# Minibinder variants against a Bacillaceae FeS cluster biogenesis domain-containing protein

Target sequence: MNIEIKEAAIEQLKKVDYKENEGVRIEAIYVGSCSIYVEHELKIDNKNEDDERFIIDGVPILISRESKKHLPDKVFLNYSDGLGYKLYSDEETLRYNLQLNRVN

Starting binder sequence: MSSEEERRRELKERIVRLLDDLEEVEEDYLDVVRLEIRRHPSPEDAREVVEQARQDFLDAKEFIVSKIRETIRQL

Modelled complex:
Amino acid sequence: MNIEIKEAAIEQLKKVDYKENEGVRIEAIYVGSCSIYVEHELKIDNKNEDDERFIIDGVPILISRESKKHLPDKVFLNYSDGLGYKLYSDEETLRYNLQLNRVN
Amino acid sequence: MSSEEERRRELKERIVRLLDDLEEVEEDYLDVVRLEIRRHPSPEDAREVVEQARQDFLDAKEFIVSKIRETIRQL
Repeated sequence: MNIEIKEAAIEQLKKVDYKENEGVRIEAIYVGSCSIYVEHELKIDNKNEDDERFIIDGVPILISRESKKHLPDKVFLNYSDGLGYKLYSDEETLRYNLQLNRVN
Repeated sequence: MSSEEERRRELKERIVRLLDDLEEVEEDYLDVVRLEIRRHPSPEDAREVVEQARQDFLDAKEFIVSKIRETIRQL
């Protein structure tokens, strides 16, 4: 899996003071009741045993085994004032206006 | 440059960036529609994904337009 975080997003993510086991979770949840659909979230969370951890320009990133199944092989994360956090791939936007909330 | 002139310049630049963001969400929405039409041979299969993308676009648009209005009021 390949994760690219754009400079504007790195700068924004570094405003958070991460605790020892914390990282930014990129979550992709299958929610298909009648069709295949994936919802996306960003949150500050503790690392679990099922998580793969990445360090990108000093920012710890967490992706669970389950979320990895529902993400493209290459994902990008950017930030702007109007878009908030934007998660996308080479082929499509996955989600705009992702909020970064601490869940623990 | 005076601090008031600098403040106005920064606000105008913010408005331009917000307009660029608005164009980006519109183009991204249109790209979703084009892609889902190609992926799904029937309109019924694409409908749920397109409707979600439409709602996401409308929410983002409302947020961006609100920020533009707020920024203009500060000029």

All structures and binding outcomes were computed, and none was measured.

## The patch around target Gly82

The first variant put lysine in place of Arg14, serine in place of Phe63 and tryptophan in place of Ile64. Predicted affinity fell sharply, and the starting design remained the incumbent. Originally, Arg14 on binder helix 1 formed a salt bridge with target Asp81, while Phe63 and Ile64 on helix 2 lay against target Gly82. The variant could not be placed reliably on the target, so its contacts could not explain the loss.

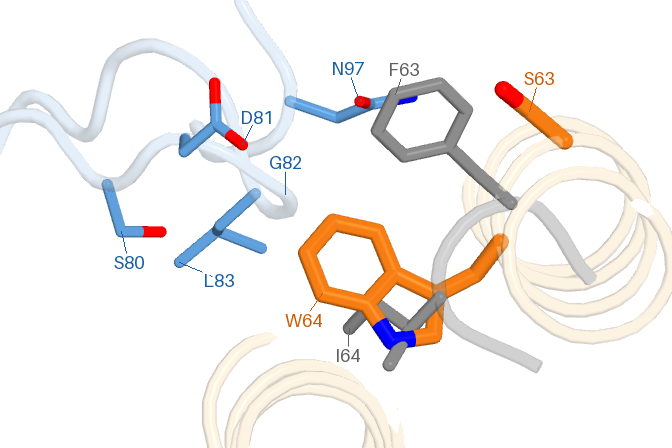
Tryptophan in place of Ile64 and serine in place of Phe63, with old side chains gray, new ones orange, and target Ser80, Asp81, Gly82, Leu83 and Asn97 blue. Throughout, dashed lines are the polar contacts of just the one model drawn; the text follows the consensus of the predictions, so the two can differ.

## Along helix 2

Glutamine in place of Glu48 was predicted to be neutral for binding and was not kept. The glutamate grazed target Ser35 and the glutamine grazed target Cys34, suggesting that the charge contributed little.

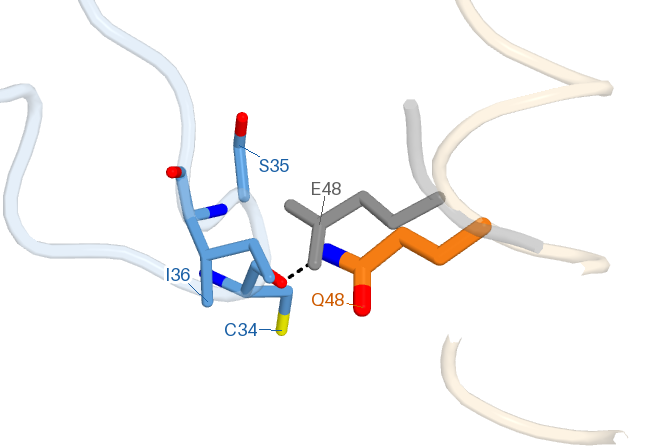
Glutamine in place of Glu48, with target Cys34, Ser35 and Ile36.

Against the incumbent, a variant with lysine in place of Gln52, tyrosine in place of Lys61 and asparagine in place of Phe63 likely won on predicted binding. All three changes were carried forward. Where Gln52 had only brushed target Tyr37, the lysine rested on that ring and paired with target Glu39, despite the nearby positive charge of target Arg95. Position 61 had no lasting contact either way, and Asn63 only skimmed target Gly82 and Asn97. Binder Val32 also gained packing against target Thr93. Lys52 was a plausible contributor, but no change was tested alone.

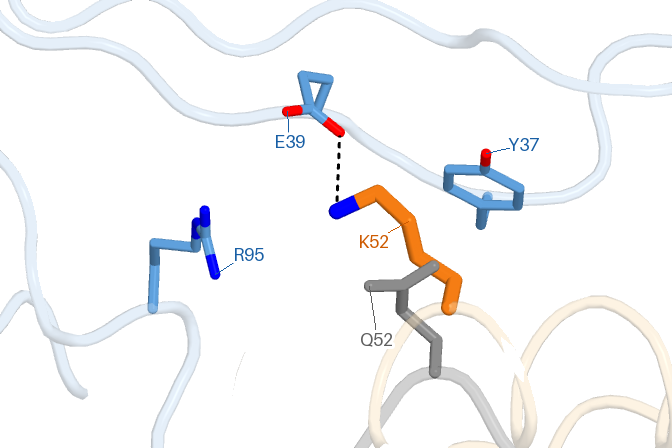
Lysine in place of Gln52, with target Tyr37, Glu39 and Arg95.

With threonine in place of Asp59, predicted affinity stayed about the same, and the incumbent stood. Both side chains only just reached target Asn97, consistent with a peripheral position.

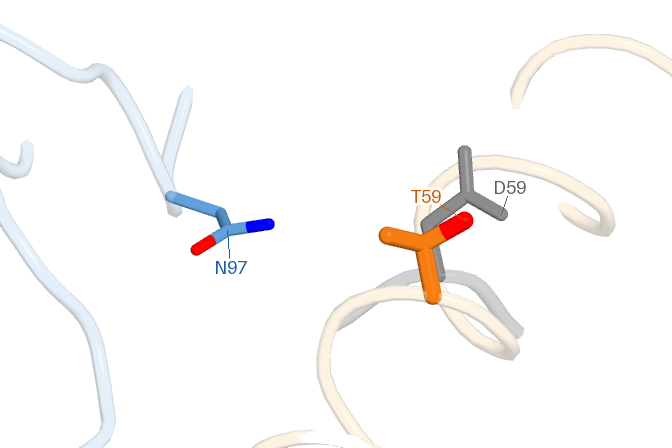
Threonine in place of Asp59, with target Asn97.

For proline in place of Asp56, the computed verdict was neutral for binding, and the aspartate stayed. Packing and a salt bridge with target Arg95 gave way to a faint contact with target Tyr96. Proline tends to distort helices, and the binder shifted, bringing its Asp28 and Phe57 into new interactions with that tyrosine. These may have offset the loss.

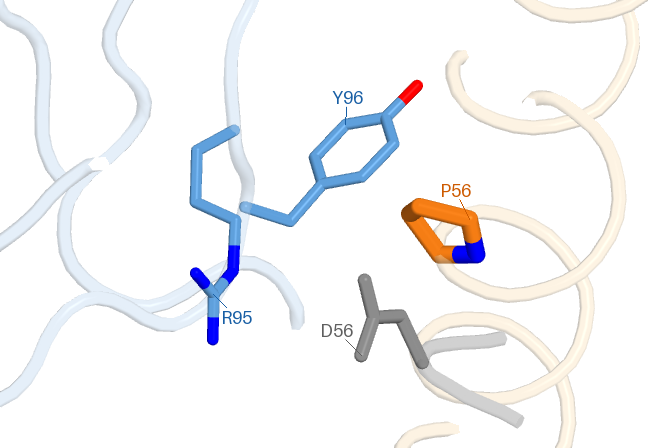
Proline in place of Asp56, with target Arg95 and Tyr96.

## Helix 1 opposite target Glu92

Against the incumbent, lysine in place of Val32 likely won on predicted binding, and it was adopted. The valine had leaned on target Thr93. The lysine hydrogen-bonded to that residue's backbone and formed a salt bridge with target Glu92. A long polar side chain appeared to suit this acidic loop, even though binder Asp56 lost its bridge to target Arg95.

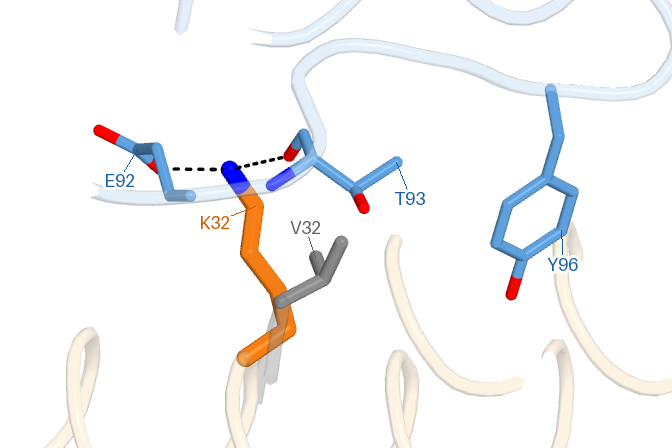
Lysine in place of Val32, with target Glu92, Thr93 and Tyr96.

## The target segment from Ser80 to Leu83

Predicted affinity for phenylalanine in place of Asp21 went down, and the change was dropped. This helix 1 aspartate had hydrogen-bonded to the target's Ser80 and Gly82 backbone while fitting against Gly82 and Leu83. The ring covered the same residues but could make neither bond, which probably explained the decline.

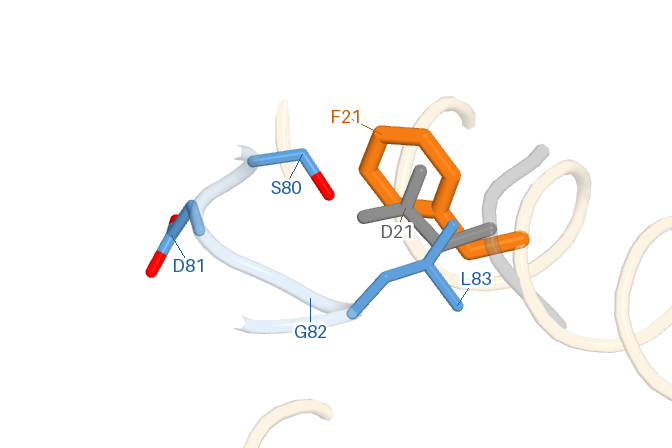
Phenylalanine in place of Asp21, with target Ser80, Asp81, Gly82 and Leu83.

Tyrosine in place of Asp21, glutamine in place of Glu48 and phenylalanine in place of Ala60 were together predicted to destabilize binding strongly. None was kept. Tyr21 made a hydrogen bond to target Asp81 but lost those to Ser80 and Gly82. Gln48 gave up a bond that Glu48 made in this incumbent to the backbone of target Ser33, and Phe60 extended the alanine's contact with target Tyr96 to Asn97. Losing Asp21 was a likely cause, though the other changes may have contributed.

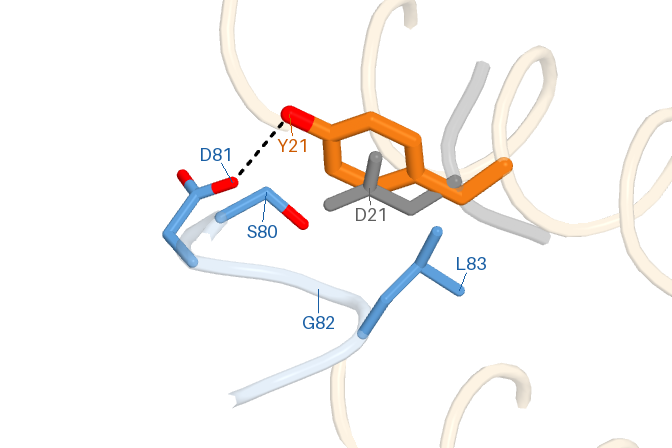
Tyrosine in place of Asp21, with target Ser80, Asp81, Gly82 and Leu83.

Against the incumbent, tyrosine in place of Lys67 on helix 2 likely tied on modelled binding, and the lysine stayed. A salt bridge and a backbone hydrogen bond with target Asp81 were exchanged for packing against target Gly82. Binder Arg17 picked up a bridge to the same aspartate, perhaps compensating.

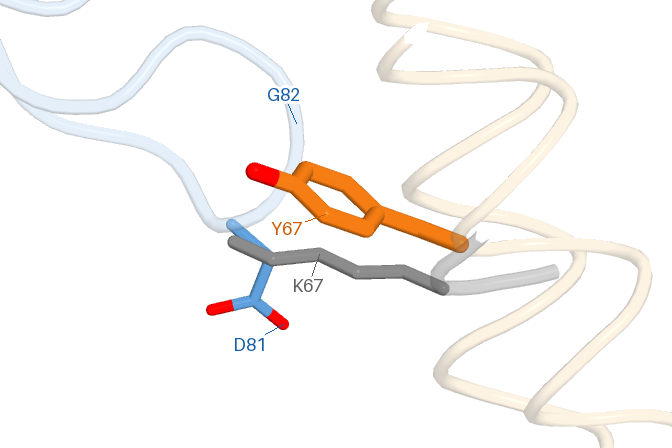
Tyrosine in place of Lys67, with target Asp81 and Gly82.

## The edge near target Tyr37

With alanine in place of Val49 on helix 2, predicted affinity went up, and this variant became the incumbent. The valine had sat against target Ile36 and Tyr37, whereas the alanine made no persistent contact. Binder Asp28 traded packing against target Thr93 for a hydrogen bond to target Tyr96, and binder Lys52 lost its bridge to target Glu39. The smaller residue may have let the helices settle differently, but the contacts did not clearly explain the gain.

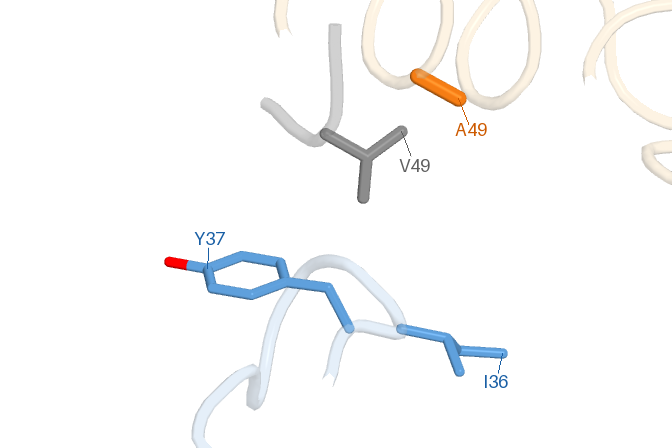
Alanine in place of Val49, with target Ile36 and Tyr37.

## Both helices and the loops at target Gly82 and Glu92

A variant combining arginine in place of Lys32, asparagine in place of Leu35 and serine in place of Ile64 was computed to be strongly destabilizing for binding, and was discarded. Arg32 kept the bridge to target Glu92 and bonded to the target backbone at Thr93 and Leu94. Leu35 had covered target Glu91 and Glu92, and Ile64 had covered target Gly82. Their replacements made backbone hydrogen bonds to Glu91 and Gly82, respectively. Such bonds compete with water and may have been poor substitutes for nonpolar packing, although no single change was isolated.

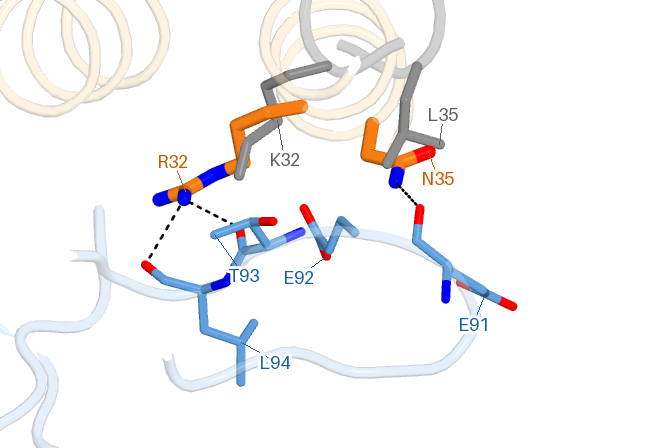
Arginine in place of Lys32 and asparagine in place of Leu35, with target Glu91, Glu92, Thr93 and Leu94.

Against the incumbent, threonine in place of Asp21 likely lost on predicted binding, by a wide margin, and was rejected. It still touched target Gly82 and Leu83 but made neither of the aspartate's hydrogen bonds. Since both small and large replacements fared poorly, the missing bonds seemed to matter more than size.

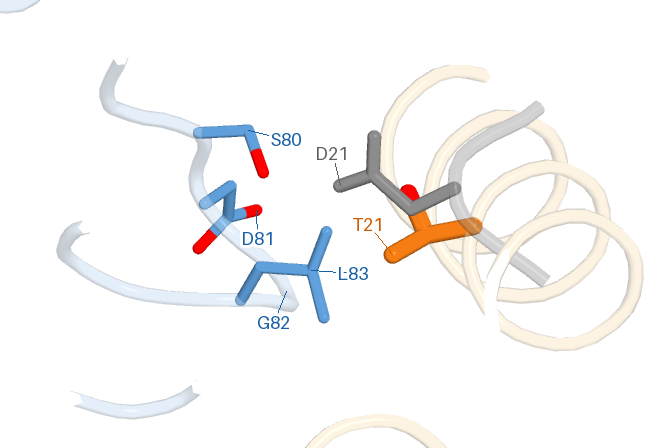
Threonine in place of Asp21, with target Ser80, Asp81, Gly82 and Leu83.

Predicted affinity for isoleucine in place of Ala46 was essentially unchanged, and the alanine remained. Neither residue at this helix 2 position engaged the target consistently, so the added bulk presumably had nothing to act on.

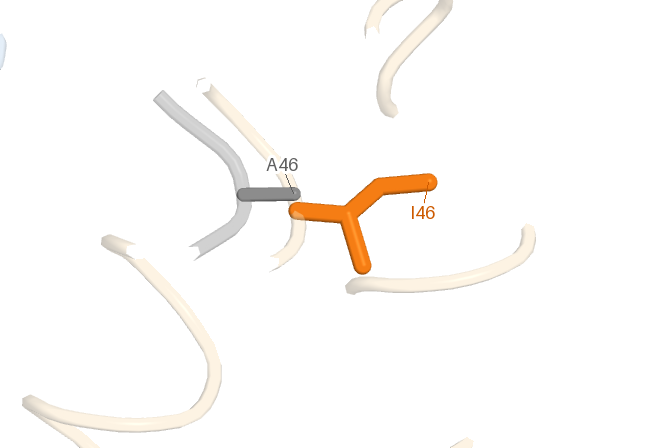
Isoleucine in place of Ala46, with no target residue close enough to be drawn.

The computed verdict on glutamine in place of Lys32 was neutral for binding, leaving the incumbent unchanged. A hydrogen bond to target Glu92 replaced the lysine's contacts with target Glu92 and Thr93. This suggested that a polar group reaching the glutamate was enough, even without a positive charge.

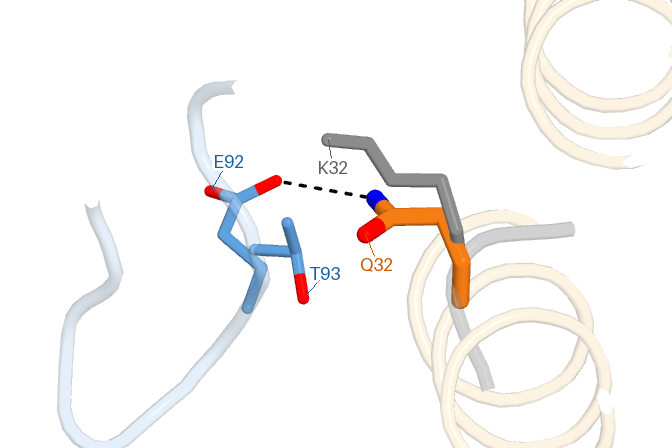
Glutamine in place of Lys32, with target Glu92 and Thr93.

Against the incumbent, arginine in place of Glu24 on helix 1 likely lost on modelled binding and was not retained. The glutamate had lain against target Leu83 and paired with target Lys86. Arginine lost both contacts and set a positive charge beside that lysine, probably turning attraction into repulsion.

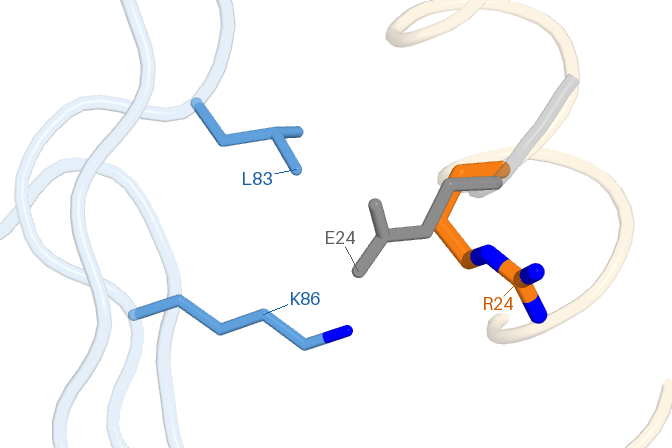
Arginine in place of Glu24, with target Leu83 and Lys86.

With histidine in place of Lys32, glutamate in place of Arg39 and isoleucine in place of Lys67, predicted affinity dropped steeply, and the incumbent stood. Positions 32 and 39 lost their salt bridges to target Glu92 and made no stable contact instead. Ile67 lost the lysine's bond to the backbone of target Asp81, and binder Asp28 separated from target Lys86. Releasing the acidic loop was a plausible cause, but the changes could not be assessed separately.

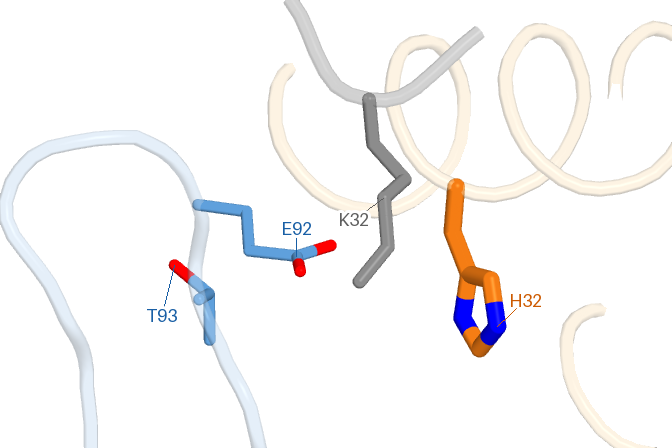
Histidine in place of Lys32, with target Glu92 and Thr93.

## The whole interface

The best design carried lysine in place of Val32, alanine in place of Val49, lysine in place of Gln52, tyrosine in place of Lys61 and asparagine in place of Phe63. Its predicted binding was far better than that of the start, and its interface was modelled with confidence.

Final binder sequence: MSSEEERRRELKERIVRLLDDLEEVEEDYLDKVRLEIRRHPSPEDAREAVEKARQDFLDAYENIVSKIRETIRQL

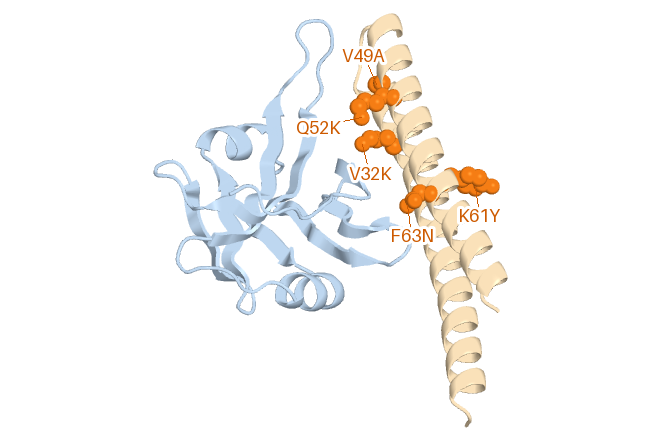
The final complex, with the target pale blue, the binder pale orange and side chains that differ from the start as orange spheres.

The predictions favored an interface carried mainly by helix 1. They preferred aspartate at binder position 21, bonded to target Ser80 and Gly82, and glutamate at 24, which joined Asp28 in pairing with target Lys86. At 32 they favored a long polar residue, lysine or glutamine, reaching target Glu92. The best design also kept Arg14 and Arg39 opposite target Asp81 and Glu92, with nonpolar packing from binder Leu18, Val25, Leu35, Ala60 and Ile64, though none of these was varied alone. On helix 2, alanine was favored over valine at 49, while Lys52 was supported only in combination.

The predictions argued against removing the hydrogen bonds at 21 or placing a positive charge at 24. Less certainly, they disfavored making positions 35 and 64 polar or abandoning both bridges to target Glu92. The single changes tried at binder positions 46, 48, 56, 59 and 67 made little predicted difference.